The target was an RNHCP domain-containing protein from Syntrophomonadaceae.

Target sequence: MLKPEGVKLSIQCPACKRSSEEYSWTMKTAAMFSIGEDTCPGVLQVMLATLDGEGEYFDGYRMVCPRCHNGVNFDEIQLPAEEEIRAYAEAAGEEYRNLWL

Starting minibinder sequence: SLERLREDLRRFARAVEEAVAARRRRMEGVSEEDREFIEGALQAFRRLVAKGLLARSEEQHEVAMETLARFRDDLLEIMDEAIEEARRRAQ

Computed backbone of the complex, before any changes:
Amino acid sequence: MLKPEGVKLSIQCPACKRSSEEYSWTMKTAAMFSIGEDTCPGVLQVMLATLDGEGEYFDGYRMVCPRCHNGVNFDEIQLPAEEEIRAYAEAAGEEYRNLWL
Amino acid sequence: SLERLREDLRRFARAVEEAVAARRRRMEGVSEEDREFIEGALQAFRRLVAKGLLARSEEQHEVAMETLARFRDDLLEIMDEAIEEARRRAQ
């Protein structure tokens, strides 16, 4: 069992080619797009939905690169390996995975 | 420790709520549309605070604080602009 504090999941920005942790992508994305009573999923939630064959519910999901601030469509990133995503999800915990922004 | 960092984040969030409350007392004349937008932005701030409290490292906490501080500045600026516009309309 992986400890929560040591597990990271990095996503490379297709525009600037730098990598950032999923948490950073999620926080910056939510700050840009989560307004009012409309909520949005975090990046991890979209990744898990994609792995589970439910990615179509998030067609057109856009993210904000924490480094270059460019908008990036989710379908433009190289998805990390499934086992890496699932280990990160386990370490992050159910509350993190289920909190919509 | 992470608990110390969470306490700092809670203190930050309380200060933002107080700054918002002070501005609400001056929102006489602000349009219903602007009031609804501001309420939505405040709800978004609170959701971001909730996510920020789930930071699992000092690095994640720093990202959360930077993100929240910028959101606070934008929220308070939006409120100040709405208040000023309402005041100009009343002149």

All structures and changes in binding described here were predicted computationally, and none was measured in the laboratory.

Under the first swap, binder arginine 56 to leucine, predicted affinity went down. From its loop, Arg56 had hydrogen-bonded to target Tyr88 and rested against target Ala92. Leucine kept the nonpolar contact but had no polar group to offer the tyrosine, which probably accounted for the loss. The hydrogen bond from binder Thr67 to target Lys28 also disappeared.

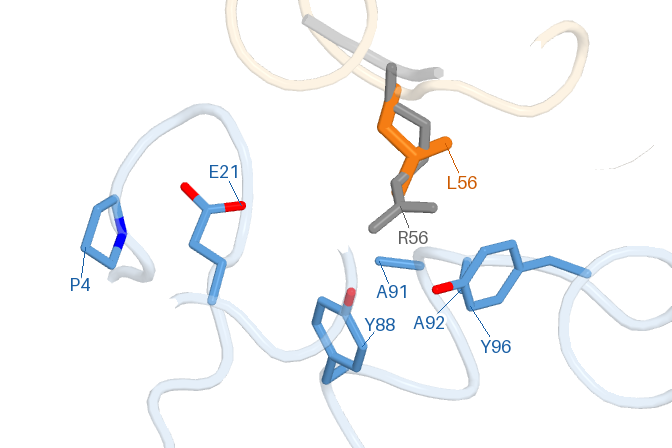
Binder arginine 56 to leucine near target Tyr88 and Ala92, with the old side chain in gray, the new one in orange and target residues in blue. Only one of the repeated predictions is pictured each time, with dashes for its possible hydrogen bonds; the text goes by what most predictions agree on, which may be fewer bonds.

The next candidate, glutamate 66 to methionine, amounted to a predicted setback. In helix 3 of the binder, Glu66 had formed a salt bridge with target Lys28, whereas the uncharged methionine found no lasting partner. Binder Thr67 also lost its bond to that lysine, suggesting that a polar partner for Lys28 was useful.

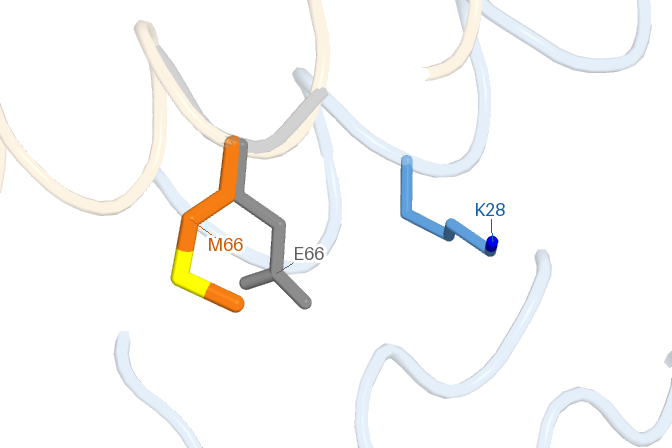
Binder glutamate 66 to methionine, beside target Lys28.

For leucine 54 to threonine, in helix 2, the finding was that modelled binding deteriorated. Leucine had lain against target Glu95 and Tyr96; the smaller, more polar threonine met target Leu99 instead. Binder Val63 and Ala64 lost their contacts with target Tyr23, and the Thr67 hydrogen bond again went missing, so the swap appeared to loosen helix 3 as well.

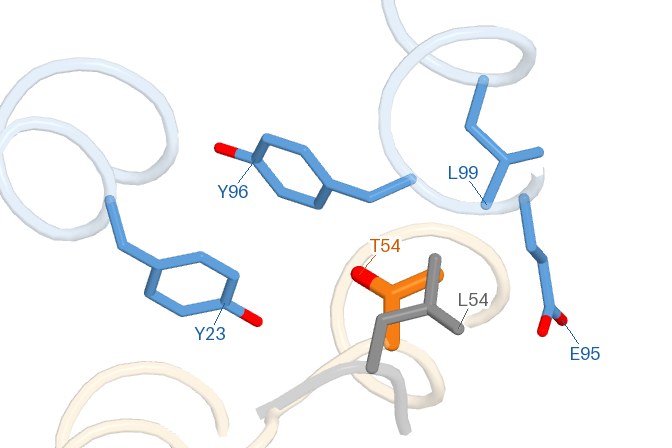
Binder leucine 54 to threonine, with target Tyr23, Glu95, Tyr96 and Leu99.

Following the swap of glutamine 60 to tryptophan, the binder was expected to bind far more weakly. Gln60, in helix 3, had hydrogen-bonded to target Glu21 and fitted against both it and Tyr23. The candidate could not be placed reliably on the target, perhaps because the bulky indole did not suit this partly polar site. The starting design remained the best design so far.

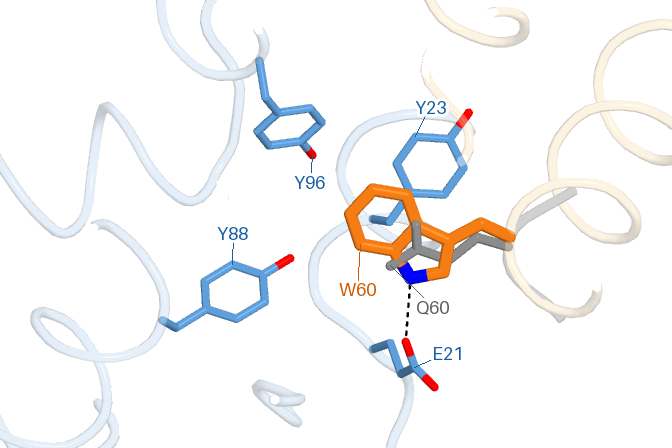
Binder glutamine 60 to tryptophan, with target Glu21, Tyr23, Tyr88 and Tyr96.

When lysine 51 to proline was examined, the prediction was enhanced binding. In helix 2, Lys51 had lain among target Met27, Tyr96, Leu99 and Leu101, hydrogen-bonding to the backbones of Tyr96 and Leu99. Proline gave up those bonds and the Tyr96 contact, but kept the remaining packing and a backbone hydrogen bond to target Tyr23, while binder Leu54 gained contact with Leu99. Removing a charge from hydrophobic surroundings may have outweighed proline's usual cost in a helix. The binder's Thr67 bond was lost here too, so its absence alone was unlikely to explain the earlier setbacks. Pro51 was carried forward.

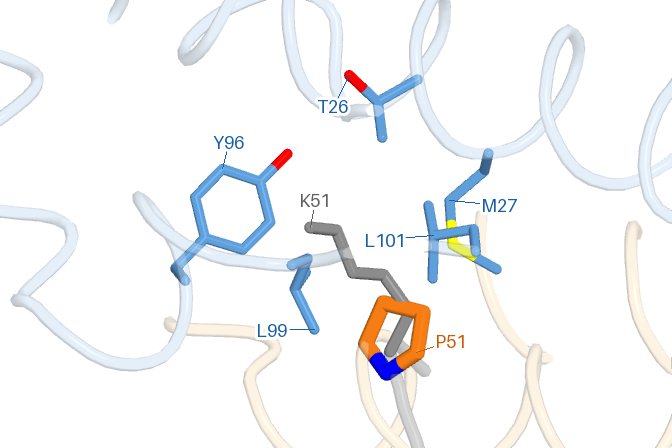
Binder lysine 51 to proline, among target Met27, Tyr96, Leu99 and Leu101.

Under the paired swaps of leucine 48 to arginine and leucine 54 to phenylalanine, computed affinity fell sharply. Both sites lay in helix 2, where Leu48 had covered target Ala30 and Ala31, and Leu54 had met target Glu95, Tyr96 and Leu99. No dependable bound arrangement emerged. A charge facing the alanines was a plausible cause, although the swaps were not tested separately.

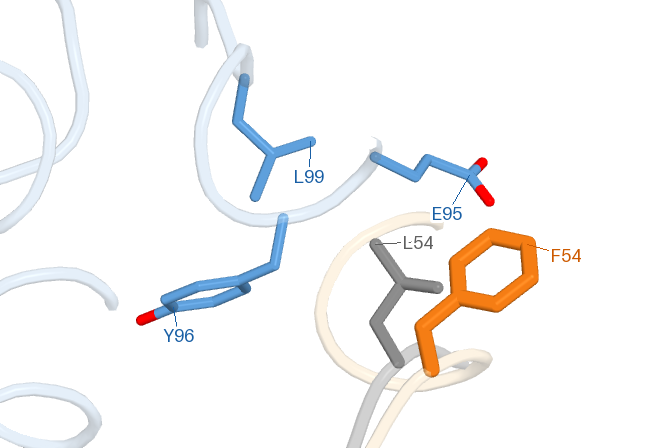
Binder leucine 54 to phenylalanine, overlaid on the earlier design's pose near target Glu95, Tyr96 and Leu99.

Glutamine 60 to arginine with phenylalanine 71 to asparagine was, in sum, a large predicted setback. These helix 3 swaps replaced the glutamine bonded to target Glu21 and the aromatic ring resting on target Ala31, and the binder's position became uncertain. Arginine might in principle have paired with Glu21, but its effect could not be distinguished from that of losing the ring.

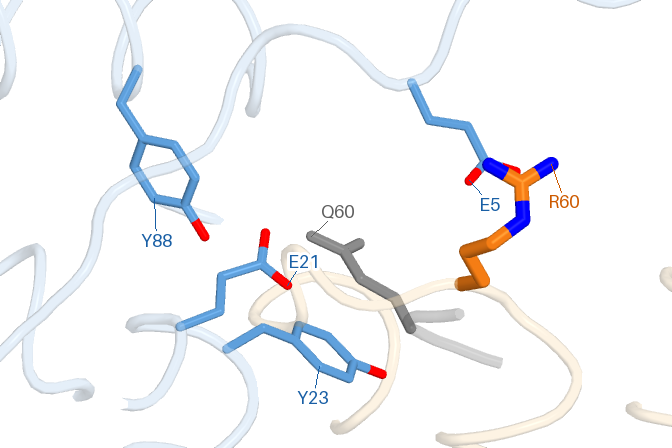
Binder glutamine 60 to arginine, overlaid on the earlier design's pose near target Glu21 and Tyr23.

The conclusion for glycine 52 to aspartate with arginine 56 to methionine was that modelled binding deteriorated severely. Gly52, in helix 2, had only grazed target Tyr23 and Met27, and Arg56 had supplied the hydrogen bond to target Tyr88. The complex was too uncertain to interpret, but either a carboxylate crowded against those side chains or a loop unable to make that bond could have contributed.

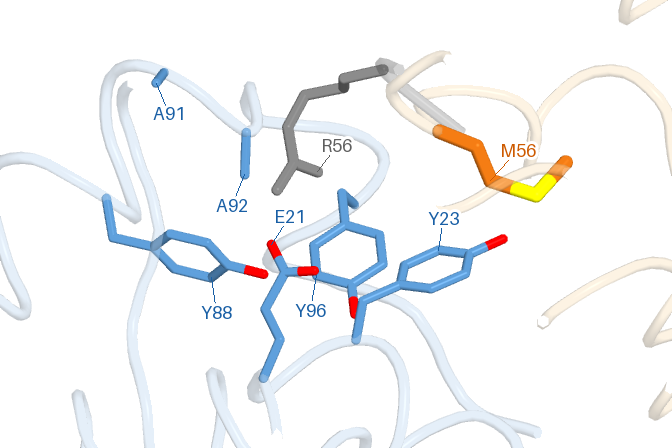
Binder arginine 56 to methionine, overlaid on the earlier design's pose near target Tyr88 and Ala92.

Following threonine 67 to glutamate, the binder was predicted to bind much more weakly. Thr67 had sat against target Met27 from helix 3, and with glutamate there the candidate found no convincing placement. The contacts did not explain this, particularly as target Lys28 offered an opposite charge nearby.

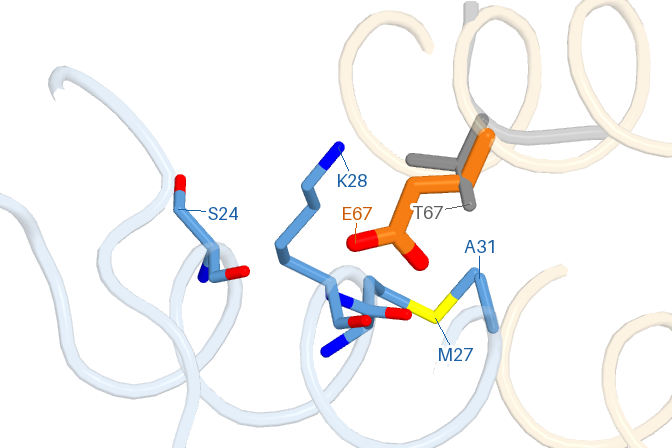
Binder threonine 67 to glutamate, overlaid on the earlier design's pose near target Met27, Lys28 and Ala31.

For glutamate 59 to alanine, the prediction was greatly reduced binding. Glu59, early in helix 3, had formed a salt bridge with target Lys8, while alanine made no persistent contact. The neighbouring hydrogen bond from binder Gln60 to target Glu21 vanished as well, suggesting that these polar interactions together secured this end of the helix.

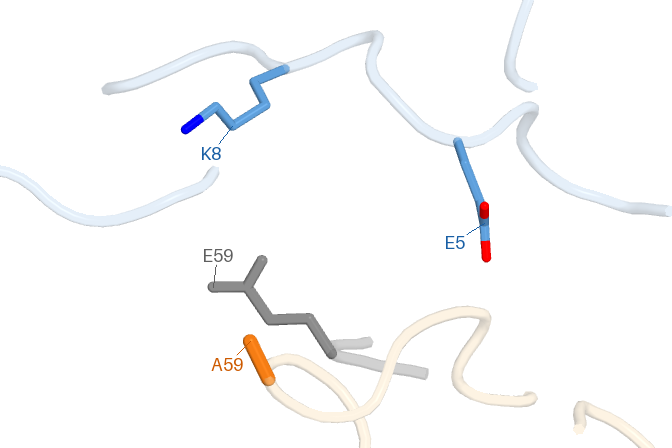
Binder glutamate 59 to alanine, with target Glu5 and Lys8.

Under alanine 44 to isoleucine combined with alanine 64 to arginine, predicted affinity dropped steeply. Ala44 in helix 2 had touched target Ile35, and Ala64 in helix 3 had touched target Tyr23. Larger side chains may have held the surfaces apart, but without a trustworthy structure neither swap could be singled out.

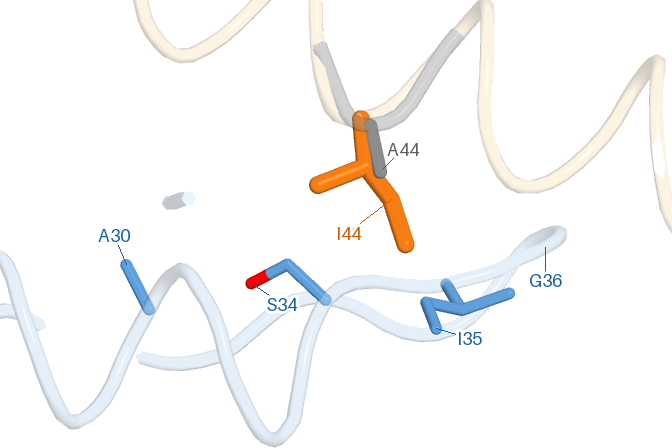
Binder alanine 44 to isoleucine, overlaid on the earlier design's pose near target Ser34, Ile35 and Gly36.

Glycine 40 to alanine, in helix 2, came out as a roughly neutral change in predicted binding. Either residue only brushed Ile35 and Gly36 in a target loop. Binder Phe37 and Phe71 gained contact with Ile35, while binder Arg47 lost contact with target Thr39. The best design so far still carried Pro51 as its only swap.

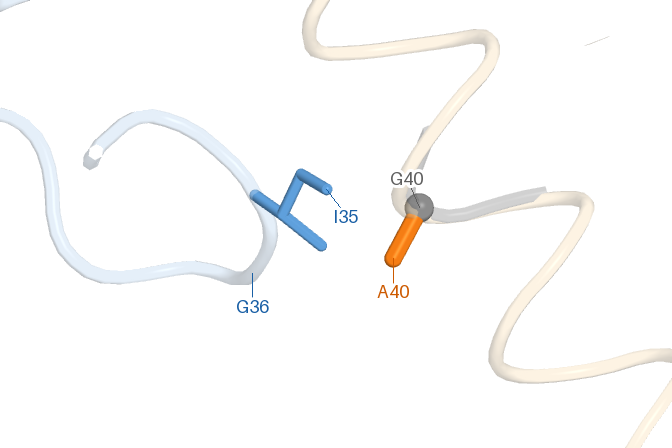
Binder glycine 40 to alanine, beside target Ile35 and Gly36.

For proline 51 to leucine, the finding was that modelled binding improved. Leucine retained the backbone hydrogen bond to target Tyr23 and the contacts with Met27, Leu99 and Leu101, and extended its packing to target Tyr23, Thr26 and Tyr96. Among other shifts, binder Leu48 and Ala64 met target Met27, and binder Arg47 moved its hydrogen bond from the backbone of target Ser34 to the side chain. The progression from lysine through proline to leucine suggested a pocket that preferred an uncharged residue large enough to fill it; leucine is also better suited to a helix than proline. Leu51 was carried forward.

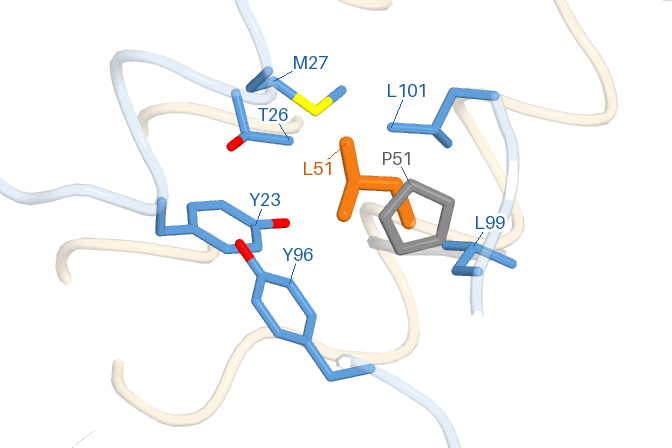
Binder proline 51 to leucine, among target Tyr23, Thr26, Met27, Tyr96, Leu99 and Leu101.

Following glycine 52 to tryptophan, the binder was expected to bind more weakly. Glycine had skimmed target Tyr23, and tryptophan, for all its size, made only glancing contact with Tyr23 and Met27. Binder Val63, Ala64 and Leu68 all lost contact with Met27, as though the ring had nudged helix 3 away.

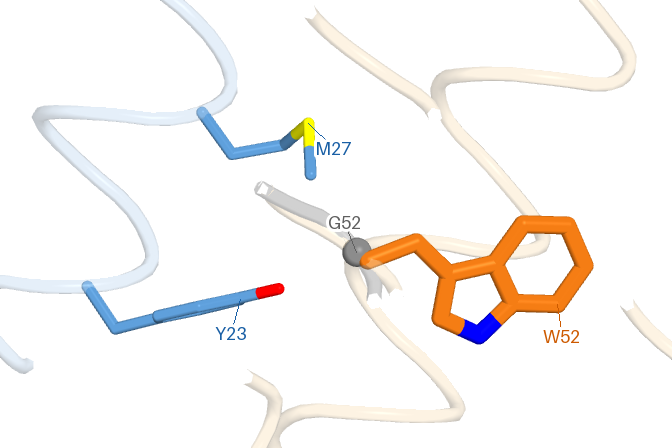
Binder glycine 52 to tryptophan, beside target Tyr23 and Met27.

When glutamine 43 to methionine and threonine 67 to glutamate were examined together, the prediction was enhanced binding. In helix 2, Met43 settled against target Gly36, which glutamine had scarcely reached. Glu67 kept threonine's contact with target Met27, added packing against target Lys28 and Ala31, and formed a salt bridge with Lys28 in place of the hydrogen bond that threonine had by then regained. Binder Phe37, Ala44 and Val63 also gained contact with target Ile35, Ser34 and Tyr23, respectively. Because Glu67 alone had fared badly in the Pro51 design, its effect apparently depended on context, possibly Leu51, Met43 or both. Neither swap could be credited alone, and both were carried forward.

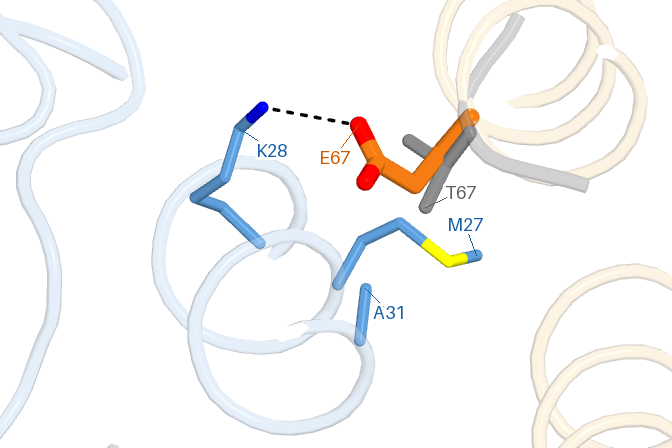
Binder threonine 67 to glutamate, with target Met27, Lys28 and Ala31.

Under alanine 44 to isoleucine with leucine 54 to phenylalanine, computed affinity went down. Phe54 kept leucine's contacts with target Glu95 and Tyr96 and added Leu99, while Ile44 lay against target Ile35 rather than Ser34. Along that target loop, the backbone hydrogen bond between binder Gly40 and Gly36 was lost, as were the binder's Met43 contact and its Arg47 bond to Ser34. This pattern hinted at crowding by isoleucine, although a cost from phenylalanine could not be excluded.

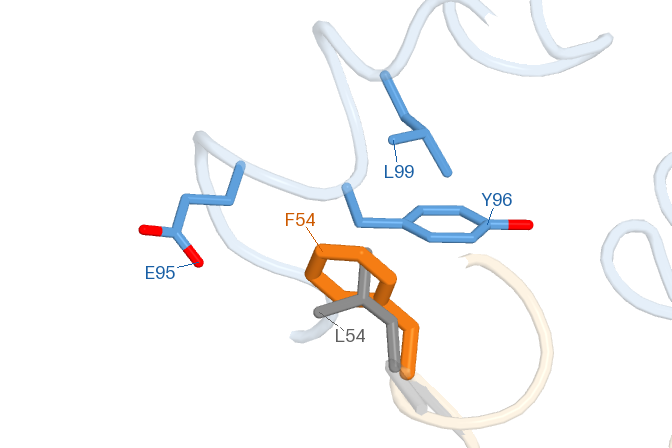
Binder leucine 54 to phenylalanine, with target Glu95, Tyr96 and Leu99.

Leucine 48 to valine amounted to a predicted setback. Leucine had spanned target Ala30 and Ala31, but the shorter valine reached only Ala30. Binder Phe71 gained contact with Ala31 as Glu67 lost it, and binder Met43 and Val63 parted from target Gly36 and Tyr23. The site thus seemed to need reach as well as hydrophobicity.

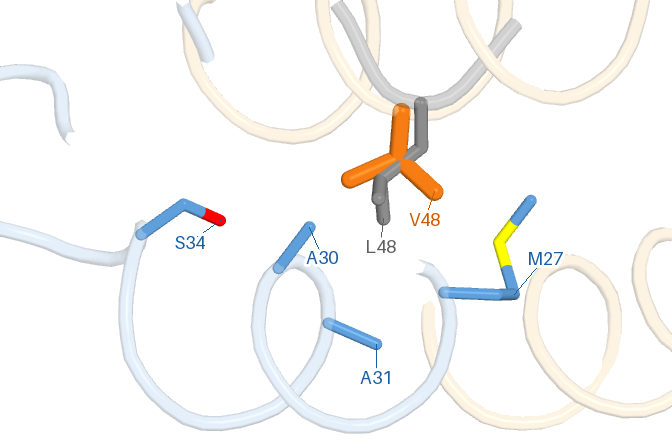
Binder leucine 48 to valine, with target Met27, Ala30, Ala31 and Ser34.

The conclusion for alanine 64 to isoleucine was that modelled binding held about steady. Isoleucine kept alanine's contact with target Tyr23 and added Met27, but binder Ala44, Leu48 and Val63 lost touch with target Ser34, Ala30 and Tyr23, respectively. The gain and losses may have cancelled, and the swap was not retained.

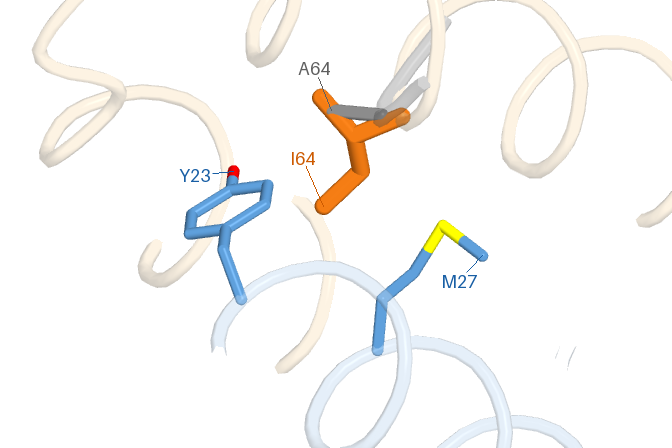
Binder alanine 64 to isoleucine, beside target Tyr23 and Met27.

The best design overall combined lysine 51 to leucine, glutamine 43 to methionine and threonine 67 to glutamate. It was predicted to bind far better than the starting design, and its interface was modelled with confidence.

Final sequence: SLERLREDLRRFARAVEEAVAARRRRMEGVSEEDREFIEGALMAFRRLVALGLLARSEEQHEVAMEELARFRDDLLEIMDEAIEEARRRAQ

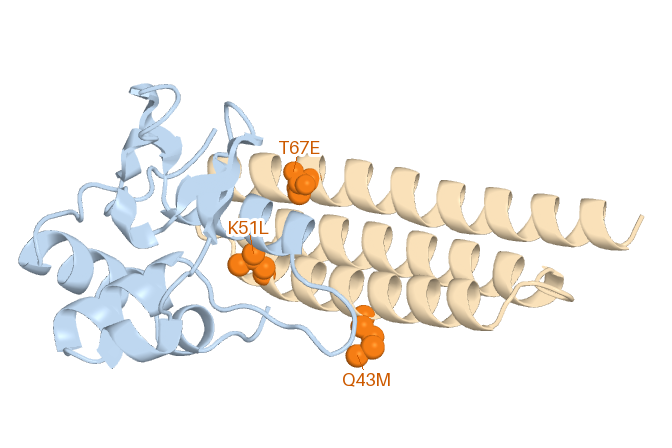
The whole final complex, with the target in pale blue, the binder in pale orange and the side chains that differ from the start as orange spheres.

Taken together, the predictions favored a hydrophobic centre on binder helix 2, flanked by polar anchors. Leucine was the best residue tried at position 51, in the target pocket lined by Tyr23, Met27, Tyr96, Leu99 and Leu101. It was also preferred at position 48, over target Ala30 and Ala31, and at position 54, against target Glu95 and Tyr96. The favored anchors were binder Arg56 for target Tyr88, Glu59 for target Lys8 and Gln60 for target Glu21. An acidic partner for target Lys28 also appeared useful, supplied at first by binder Glu66 and finally by Glu67, which was favored only alongside Met43 and Leu51.

The predictions disfavored removing those anchors, shortening the leucines at 48 and 54, or placing tryptophan at 52 or 60. Alanine at 40 and isoleucine at 64 were tolerated without benefit. Arginine at 48 or 64 and isoleucine at 44 appeared only in paired swaps that lowered predicted binding, so the case for avoiding them was less certain.